The binder, a nanobody, covers a surface on its target built mostly from helices. In the middle lies a greasy stretch formed by the target's Ile37, Leu41, Ala73, Ile76 and Ile80. Around it sit acidic residues: Glu32, Glu74, Glu81 and Glu115. To one side, Leu84 and Asn85 lead into a loop with Glu86 and Pro87, close to Thr111. So the surface asks for two things at once, greasy contact and positive charge.

The target is a group-specific protein from Bacillaceae, perhaps one domain of it. Every structure here is computed, and every change in binding is a model's forecast, not an observation. Residues are numbered straight along each chain as shown, not by an antibody scheme.

Target sequence: MLNSLPKEVKISVTRSISSAFEKYMESIQWDEQTYAIDQFLAYWRTYAEENASWFRQLDDEIKRDPRFHEELAEKINDVIEKILNEPPTEQEIRTLNELIGRLGVDDIDYTCKMEAKYHIRRLTEQETGRRSQNGKQ

Starting binder sequence: QVQLVESGGGLVQAGGSLRLSCAASGFRFVLYTMAWYRQAPGKEREWVAAILLLGDITKYADSVKGRFTISRDNAKNTVYLQMNSLKPEDTAVYYCYVEIFGEYWGQGTQVTVSA

Folding the sequences together gives this model.
Amino acid sequence: MLNSLPKEVKISVTRSISSAFEKYMESIQWDEQTYAIDQFLAYWRTYAEENASWFRQLDDEIKRDPRFHEELAEKINDVIEKILNEPPTEQEIRTLNELIGRLGVDDIDYTCKMEAKYHIRRLTEQETGRRSQNGKQ
Amino acid sequence: QVQLVESGGGLVQAGGSLRLSCAASGFRFVLYTMAWYRQAPGKEREWVAAILLLGDITKYADSVKGRFTISRDNAKNTVYLQMNSLKPEDTAVYYCYVEIFGEYWGQGTQVTVSA
Repeated sequence: MLNSLPKEVKISVTRSISSAFEKYMESIQWDEQTYAIDQFLAYWRTYAEENASWFRQLDDEIKRDPRFHEELAEKINDVIEKILNEPPTEQEIRTLNELIGRLGVDDIDYTCKMEAKYHIRRLTEQETGRRSQNGKQ
Repeated sequence: QVQLVESGGGLVQAGGSLRLSCAASGFRFVLYTMAWYRQAPGKEREWVAAILLLGDITKYADSVKGRFTISRDNAKNTVYLQMNSLKPEDTAVYYCYVEIFGEYWGQGTQVTVSA
């Protein structure tokens, strides 16, 4: 089912999962108490319907097939596991530590590269907003 | 730090049941696939069951399908293995497992099934 699709489609599937997961986790601020796998899956399905022609073009019979659902679930699980097991680079760690120090915020616990990058973006925006307000001198 | 602590092992007669528990701490439990392995005396450690981070997706070794059920309680950070219709060949030390930048194992709990 899923495993028989063209290579280009499989790459698109992986990218859609990665992108949807990043956006979902950002939307809940990486808060594990808010995390719900059903909410992520609903978000990913909407993302695929809007952004992935391969998903829109699939036969409804295939989309209802339990084998397709199992293969898709395994693929989603594999992609998320790889994301969660990818460490941040030394540069990303340094950048995050420098931001924490400059802003005087408490230490930040992060699980993986994707979460570290989320905090880098968040703290960078916080620092930029602070400078914009002070720059009216 | 990752910690996995198994419990619920013991001695049981063939045809009986046991429920194993694995209490997990030191990581964001809800985000990870959890698994059970077992090791019989003189044999290599073998995979038994897994429960994917997608919650309802479970996978089983052929030798235990239909007899064992893996489940998880994300509120208690606990994974379970319900073992029914136990056979002497199920006798082993059972280990809880997670992969988070490397392999993490519990200490194991002994299950002994007498004929």

The starting binder is the first incumbent. Each variant is compared with the incumbent of the moment and replaces it only if it is predicted to bind better.

## Variant 1: positions 33, 52 and 53

Does leucine in place of Thr33, with serine in place of Leu52 and phenylalanine in place of Leu53, compromise recognition of the target? In the incumbent, Thr33 hydrogen-bonds to the target's Glu81, Leu52 packs on Asn77, and Leu53 packs on Asn77 and Ile80 while its backbone hydrogen-bonds to Asn77.

Prediction: Yes, recognition is badly compromised. The model settles on no reliable placement, so there are no new contacts to read. One likely factor is that leucine's side chain cannot hydrogen-bond to Glu81.

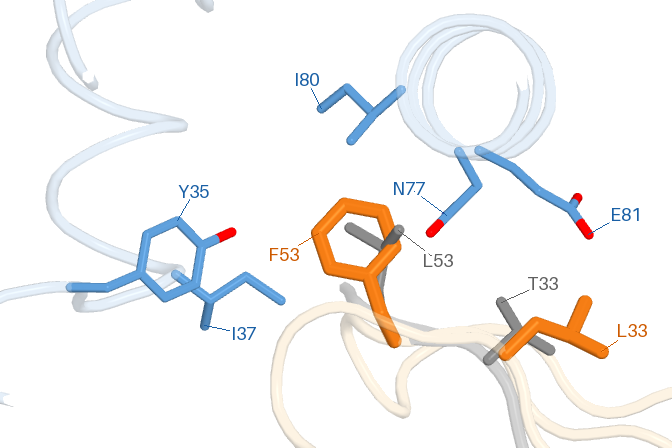
Phenylalanine in place of Leu53 and leucine in place of Thr33, near the target's Asn77, Ile80 and Glu81; old side chains are gray, new ones orange and target residues blue. Dashes in these pictures mark polar contacts in a single prediction; a bond that most other predictions lack is treated as absent in the text.

## Variant 2: positions 32, 52 and 57

Does alanine in place of Tyr32, with isoleucine in place of Leu52 and lysine in place of Ile57, reduce binding to the target? Tyr32 packs on the target's Thr111, Leu52 on Asn77 and Ile57 on Ala73.

Prediction: Yes, it reduces it greatly. Again the model gives no dependable arrangement. Alanine is much smaller than tyrosine, which probably leaves Thr111 with less to pack against.

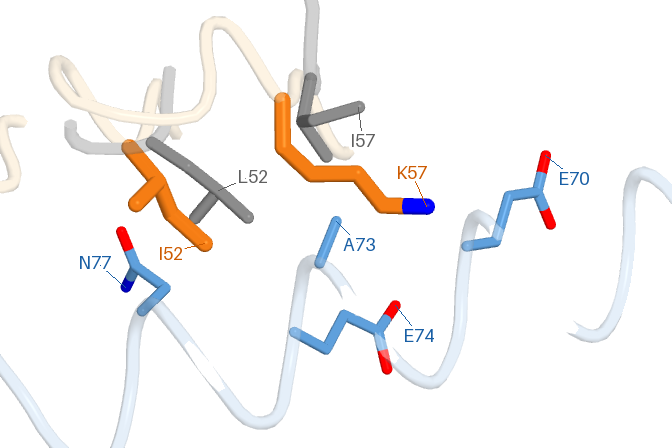
Isoleucine in place of Leu52 and lysine in place of Ile57, laid onto the earlier design's placement, near the target's Ala73, Glu74 and Asn77.

## Variant 3: positions 31, 52 and 101

Had the designers chosen valine in place of Leu31, phenylalanine in place of Leu52 and tyrosine in place of Phe101, would the binder have held onto the target more firmly? Leu31 packs on the target's Tyr35 and Leu84, and Leu52 on Asn77. Phe101 packs on Asn85, Glu86, Pro87 and Cys112, and its backbone hydrogen-bonds to Asn85.

Prediction: No, far less firmly. The new contacts cannot be trusted. Valine is shorter than leucine, so it may reach Tyr35 and Leu84 less well.

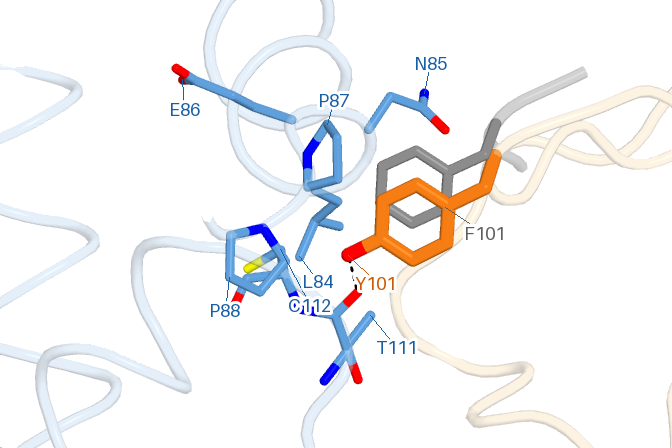
Tyrosine in place of Phe101, near the target's Asn85, Glu86, Pro87 and Cys112.

## Variant 4: positions 54 and 101

Does arginine in place of Leu54, with tryptophan in place of Phe101, compromise recognition of the target? Leu54 sits in the greasy middle, against the target's Ile37, Leu41, Ala73, Ile76 and Asn77. Phe101 holds the Asn85 to Pro87 loop and Cys112.

Prediction: Yes, recognition is compromised. No firm arrangement emerges. A likely reason is arginine's charge, which suits greasy surroundings poorly.

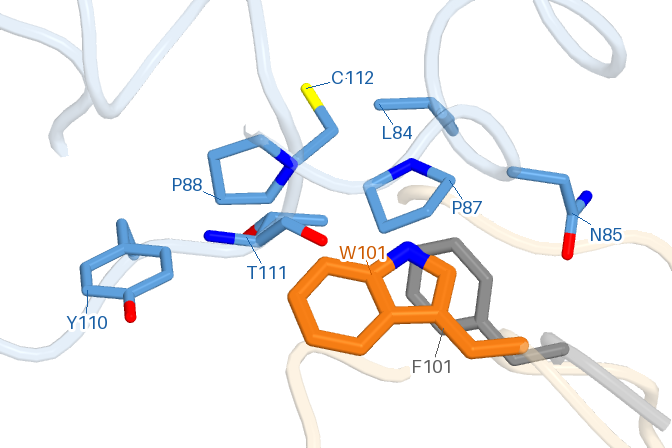
Tryptophan in place of Phe101, near the target's Asn85, Pro87, Tyr110 and Thr111.

## Variant 5: positions 28, 32 and 101

Does lysine in place of Arg28, with tryptophan in place of Tyr32 and isoleucine in place of Phe101, reduce binding to the target? Arg28 forms salt bridges with the target's Glu32 and Glu115 and a hydrogen bond to Thr111. Tyr32 packs on Thr111, and Phe101 on the loop and Cys112.

Prediction: Yes, it reduces it. This time the contacts are visible. Lys28 keeps the salt bridge to Glu115 but loses the one to Glu32. Trp32 gains Leu84 and Asn85, while Ile101 packs on Asn85 alone. The lost charge pairing and loop contact probably outweigh what Trp32 gains.

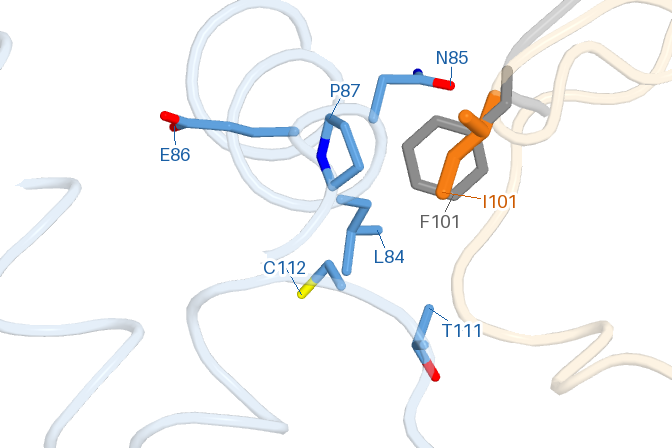
Isoleucine in place of Phe101, near the target's Asn85, Glu86, Pro87 and Cys112.

## Variant 6: positions 32, 52 and 57

Had the designers chosen leucine in place of Tyr32, asparagine in place of Leu52 and serine in place of Ile57, would the binder have held onto the target more firmly? The three old residues pack on the target's Thr111, Asn77 and Ala73 respectively.

Prediction: No, far less firmly. With no trustworthy placement, the contacts cannot explain the drop or divide it among the three substitutions.

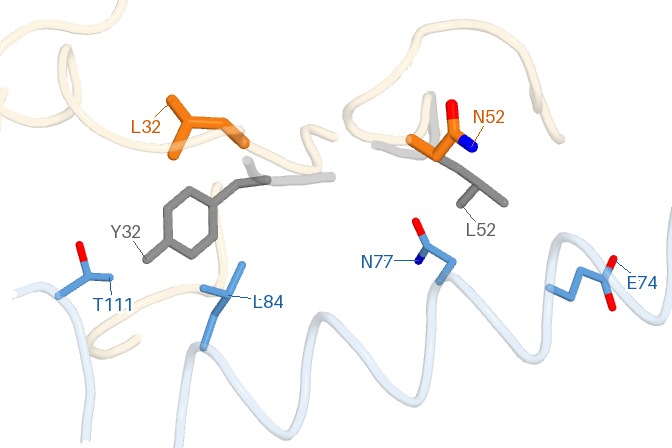
Leucine in place of Tyr32 and asparagine in place of Leu52, laid onto the earlier design's placement, near the target's Asn77, Leu84 and Thr111.

## Variant 7: positions 32, 53 and 59

Does leucine in place of Tyr32, with isoleucine in place of Leu53 and aspartate in place of Lys59, compromise recognition of the target? Tyr32 packs on the target's Thr111. Leu53 touches Asn77 and Ile80, with a backbone hydrogen bond to Asn77. Lys59 only grazes Glu74.

Prediction: Yes, recognition is compromised. The new arrangement is uncertain, but aspartate puts a negative charge near Glu74, where repulsion is likely.

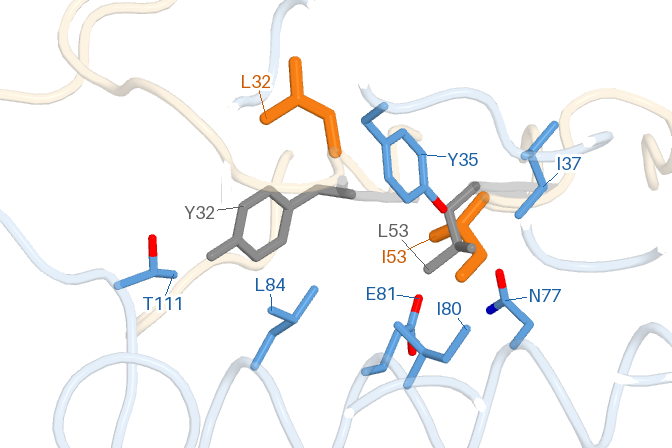
Isoleucine in place of Leu53 and leucine in place of Tyr32, laid onto the earlier design's placement, near the target's Asn77, Ile80, Leu84 and Thr111.

## Variant 8: positions 31 and 99

Does phenylalanine in place of Leu31, with lysine in place of Glu99, reduce binding to the target? Leu31 packs on the target's Tyr35 and Leu84, and Glu99 just brushes Asn85.

Prediction: No, it increases it. Phe31 packs on Met25, Glu32 and Tyr35, while Lys99 brushes Asn85 much as before. The larger aromatic side chain probably suits Met25 and Tyr35, though lysine's share is not isolated. Both substitutions carry forward in the new incumbent.

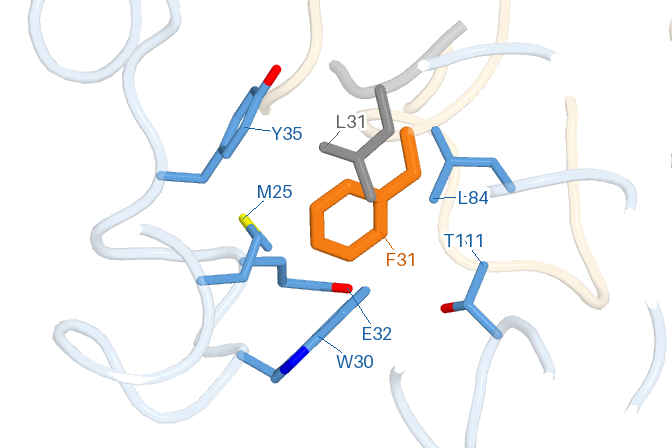
Phenylalanine in place of Leu31, near the target's Met25, Glu32, Tyr35 and Leu84.

## Variant 9: positions 33 and 52

Had the designers chosen arginine in place of Thr33 and tyrosine in place of Leu52, would the binder have held onto the target more firmly? Thr33 hydrogen-bonds to the target's Glu81, and Leu52 packs on Asn77.

Prediction: No, less firmly. Yet Arg33 forms salt bridges with Asp78 and Glu81, Tyr52 still packs on Asn77, and Lys59 pairs with Glu70. The contacts look richer, and they do not explain the loss.

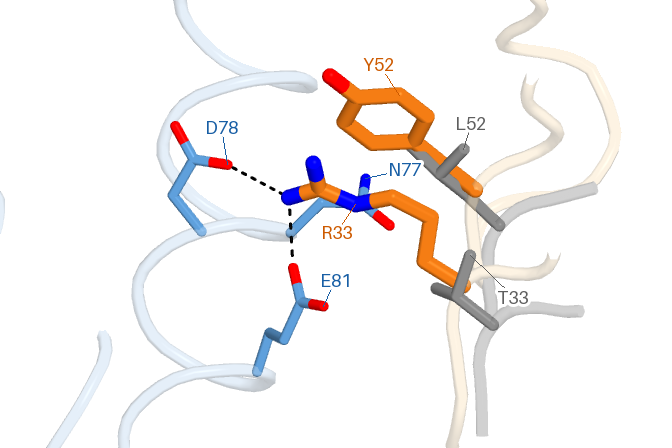
Arginine in place of Thr33 and tyrosine in place of Leu52, near the target's Asn77, Asp78 and Glu81.

## Variant 10: positions 31, 59 and 100

Does histidine in place of Phe31, with serine in place of Lys59 and leucine in place of Ile100, compromise recognition of the target? Phe31 packs on the target's Met25, Glu32 and Tyr35. In this incumbent Lys59 forms a salt bridge with Glu74, and Ile100 skims Asn85.

Prediction: Yes, recognition is badly compromised. The model offers no reliable new contacts. Serine carries no charge to pair with Glu74, which is probably part of the cost.

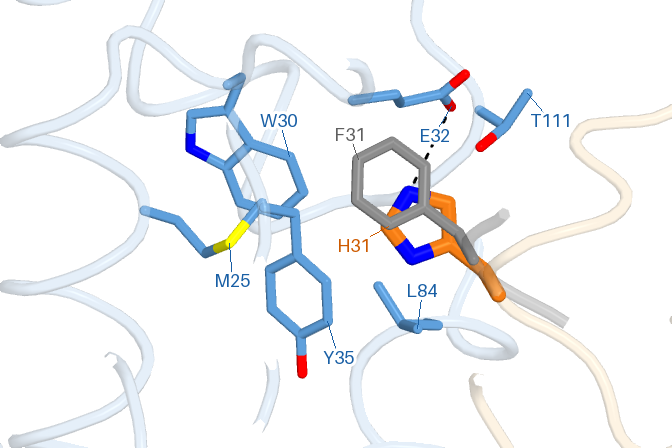
Histidine in place of Phe31, near the target's Met25, Glu32 and Tyr35.

## Variant 11: positions 33 and 59

Does glycine in place of Thr33, with tyrosine in place of Lys59, reduce binding to the target? Thr33 hydrogen-bonds to the target's Glu81, and Lys59 forms a salt bridge with Glu74.

Prediction: Yes, it reduces it greatly. No new arrangement can be relied on. Both substitutions remove a polar or charged group that faces an acidic residue, a likely reason for the fall.

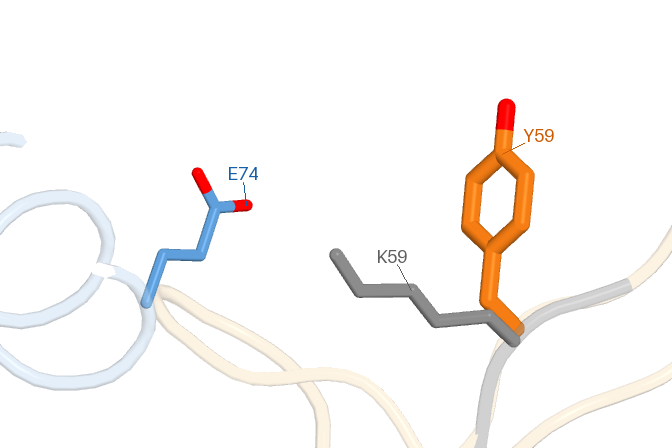
Tyrosine in place of Lys59, laid onto the earlier design's placement, near the target's Glu74.

## Variant 12: positions 28, 99 and 101

Had the designers chosen asparagine in place of Arg28, arginine in place of Lys99 and leucine in place of Phe101, would the binder have held onto the target more firmly? Arg28 has salt bridges to the target's Glu32 and Glu115 and hydrogen bonds to Thr111 and the backbone of Trp30. Lys99 brushes Asn85, and Phe101 packs on Asn85, Glu86 and Pro87.

Prediction: No, less firmly. Asn28 keeps only Glu32, Arg99 packs on Asn85, and Leu101 loses Glu86. Uncharged asparagine cannot form salt bridges, which probably contributes.

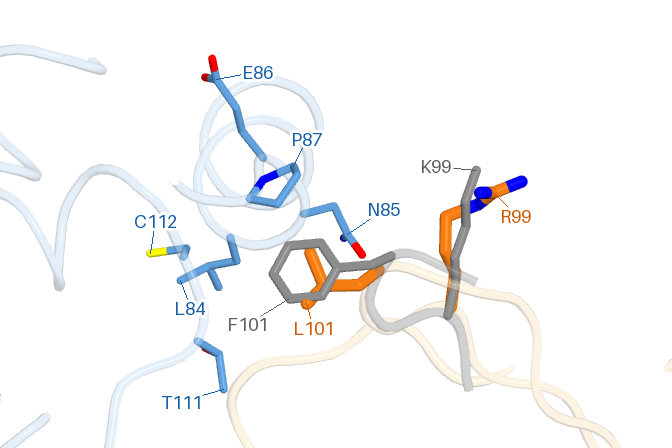
Leucine in place of Phe101 and arginine in place of Lys99, near the target's Asn85, Glu86 and Pro87.

## Variant 13: positions 99, 100 and 101

Does serine in place of Lys99, with phenylalanine in place of Ile100 and tryptophan in place of Phe101, compromise recognition of the target? Lys99 and Ile100 merely skim the target's Asn85, while Phe101 packs on Asn85, Glu86 and Pro87.

Prediction: Yes, recognition is compromised. Trp101 loses Glu86 but spreads over Pro88, Tyr110, Thr111 and Cys112. More contact does not bring better predicted binding here, and the contacts do not say why.

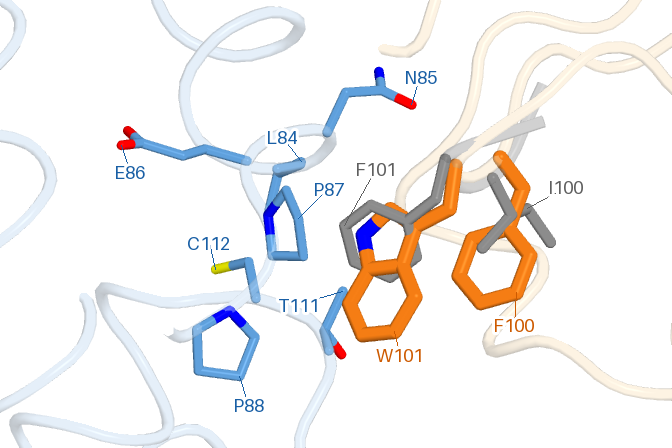
Tryptophan in place of Phe101 and phenylalanine in place of Ile100, near the target's Asn85, Pro87, Pro88 and Thr111.

## Variant 14: positions 32, 33 and 56

Does tryptophan in place of Tyr32, with arginine in place of Thr33 and isoleucine in place of Asp56, reduce binding to the target? Tyr32 packs on the target's Thr111, Thr33 hydrogen-bonds to Glu81, and Asp56 has no steady contact.

Prediction: No, it increases it. Trp32 stays on Thr111, Arg33 forms a salt bridge with Glu81, and Ile56 still touches nothing steadily. Opposite charges at Arg33 and Glu81 probably help, but variant 9 also has that pairing and falls short, so the credit stays shared. All three substitutions carry forward.

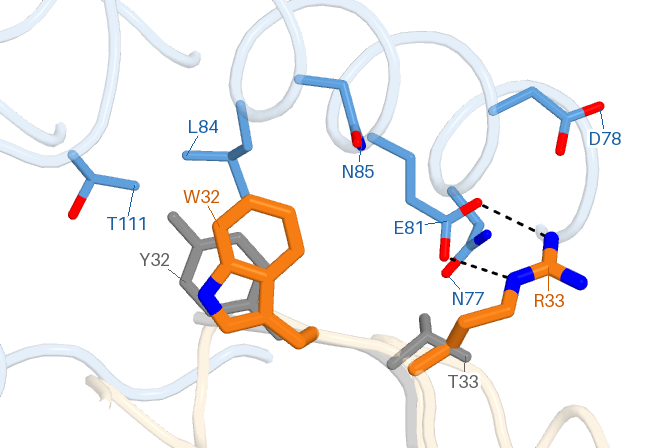
Tryptophan in place of Tyr32 and arginine in place of Thr33, near the target's Glu81, Leu84 and Thr111.

## Variant 15: positions 52, 57 and 103

Had the designers chosen tyrosine in place of Leu52, serine in place of Ile57 and aspartate in place of Glu103, would the binder have held onto the target more firmly? Leu52 packs on the target's Asn77, Ile57 now packs on Ala73, Glu74 and Asn77, and Glu103 has no steady contact.

Prediction: No, far less firmly. Tyr52 stays on Asn77 and Ser57 hydrogen-bonds to it, but Leu53 loses its backbone hydrogen bond there. Leu54 also loses Leu41 and Ala73, and that lost greasy packing is a plausible cause.

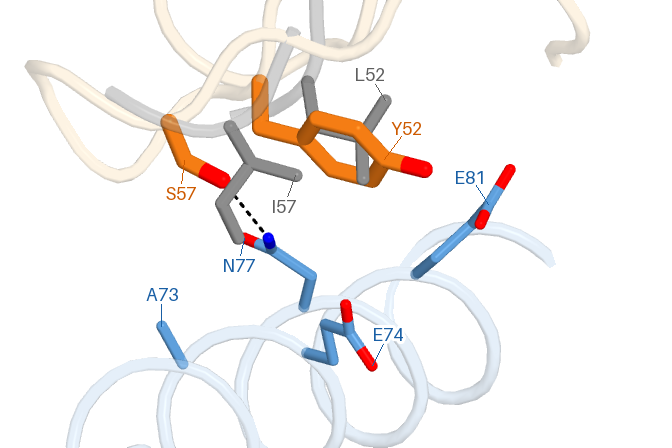
Serine in place of Ile57 and tyrosine in place of Leu52, near the target's Ala73, Glu74 and Asn77.

## Variant 16: positions 52 and 102

Does tyrosine in place of Leu52, with lysine in place of Gly102, compromise recognition of the target? Leu52 packs on the target's Asn77, and Gly102 has no steady contact.

Prediction: Yes, recognition is badly compromised. The model finds no convincing placement, so the contacts leave the cause open.

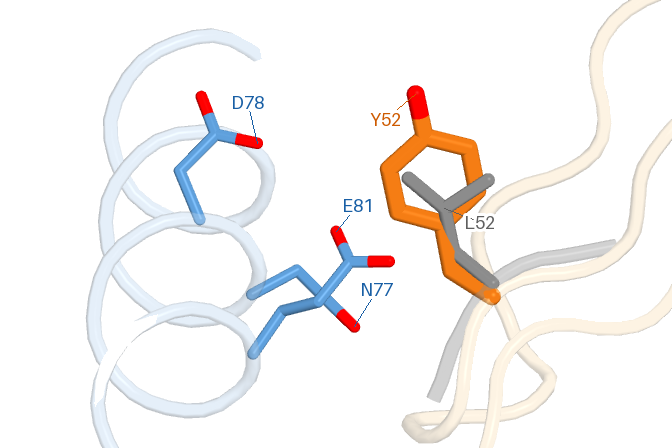
Tyrosine in place of Leu52, near the target's Asn77, Asp78 and Glu81.

## Variant 17: positions 52, 53 and 57

Does tyrosine in place of Leu52, with glycine in place of Leu53 and serine in place of Ile57, reduce binding to the target? Leu52 packs on the target's Asn77. Leu53 packs on Ile80 and Glu81, with a backbone hydrogen bond to Asn77, and Ile57 packs on Ala73, Glu74 and Asn77.

Prediction: No, it increases it greatly. The whole binder shifts on the target. Tyr52 packs on Asn77 and Glu81, Gly53 and Ser57 make no steady contact, and Phe31 gains Trp30 and Thr111 while leaving Tyr35 and Leu84. Smaller side chains at 53 and 57 may make room for the shift. Variant 15 shares Tyr52 and Ser57 but not Gly53; it also carries Asp103, so glycine's role is suggested, not isolated. All three substitutions carry forward.

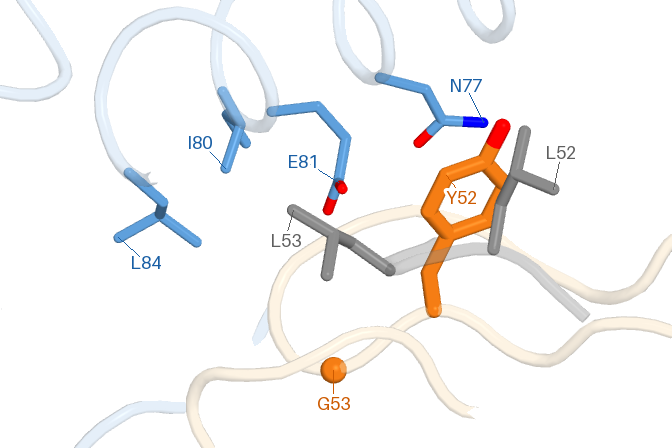
Glycine in place of Leu53 and tyrosine in place of Leu52, near the target's Asn77, Ile80 and Glu81.

## Variant 18: positions 52 and 101

Had the designers chosen threonine in place of Tyr52 and tyrosine in place of Phe101, would the binder have held onto the target more firmly? Tyr52 packs on the target's Asn77 and Glu81, and Phe101 on Asn85, Glu86 and Pro87.

Prediction: No, far less firmly. Thr52 keeps only Asn77. Tyr101 loses Glu86 but hydrogen-bonds to the backbone of Thr111. Elsewhere, Ile56 loses Leu41, Ala73 and Ile76, and this lost greasy packing probably matters.

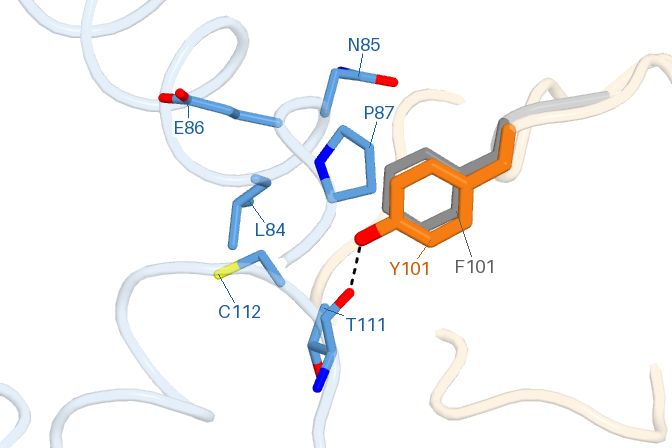
Tyrosine in place of Phe101, near the target's Asn85, Glu86, Pro87 and Thr111.

## The design that stands

Variant 17 is the overall best, and its predicted binding is far better than that of the starting binder.

Final binder sequence: QVQLVESGGGLVQAGGSLRLSCAASGFRFVFWRMAWYRQAPGKEREWVAAIYGLGISTKYADSVKGRFTISRDNAKNTVYLQMNSLKPEDTAVYYCYVKIFGEYWGQGTQVTVSA

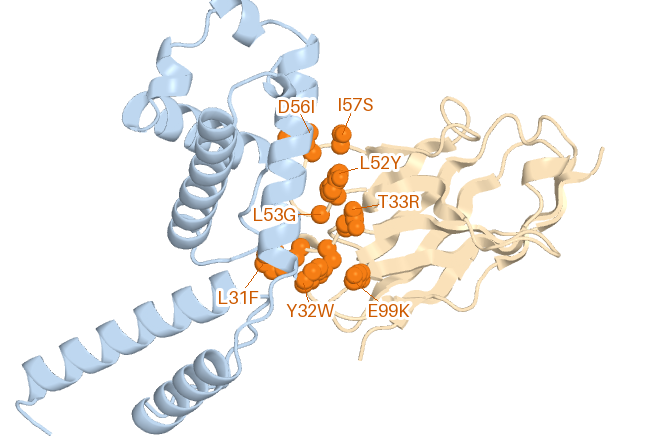
The whole final complex, with the target pale blue, the binder pale orange and the side chains that differ from the start shown as orange spheres.

## What this target wants from a binder

For the greasy middle, the predictions favor greasy side chains. In the final model, Ile56 packs on the target's Ile37, Leu41, Ala73 and Ile76, while Leu54 packs on Phe21, Tyr35 and Leu84. Arginine at 54 falls short in its one trial, alongside a change at 101.

For the acidic rim, they favor positive charge. Arg28 pairs with Glu32 and Glu115, Arg33 with Glu81, and Lys59 with Glu74. Lysine and asparagine at 28 both appear in weaker variants, as do aspartate, serine and tyrosine at 59. Arginine at 33 appears in one weaker variant and one stronger one, so it depends on its neighbors.

Aromatic side chains suit the edges. Phe31 meets Met25 and Trp30, Trp32 meets Leu84 and Thr111, and Phe101 holds Asn85, Glu86 and Pro87. Every replacement tried at 101, whether tyrosine, tryptophan, isoleucine or leucine, comes in a weaker variant, though never alone.

Position 52 teaches caution. Tyrosine there fails in three variants and succeeds only beside Gly53 and Ser57, so the predictions favor the combination, not tyrosine by itself. What they advise against is charge in the greasy middle, lost positive charge at the acidic rim, and counting contacts as if more always meant better.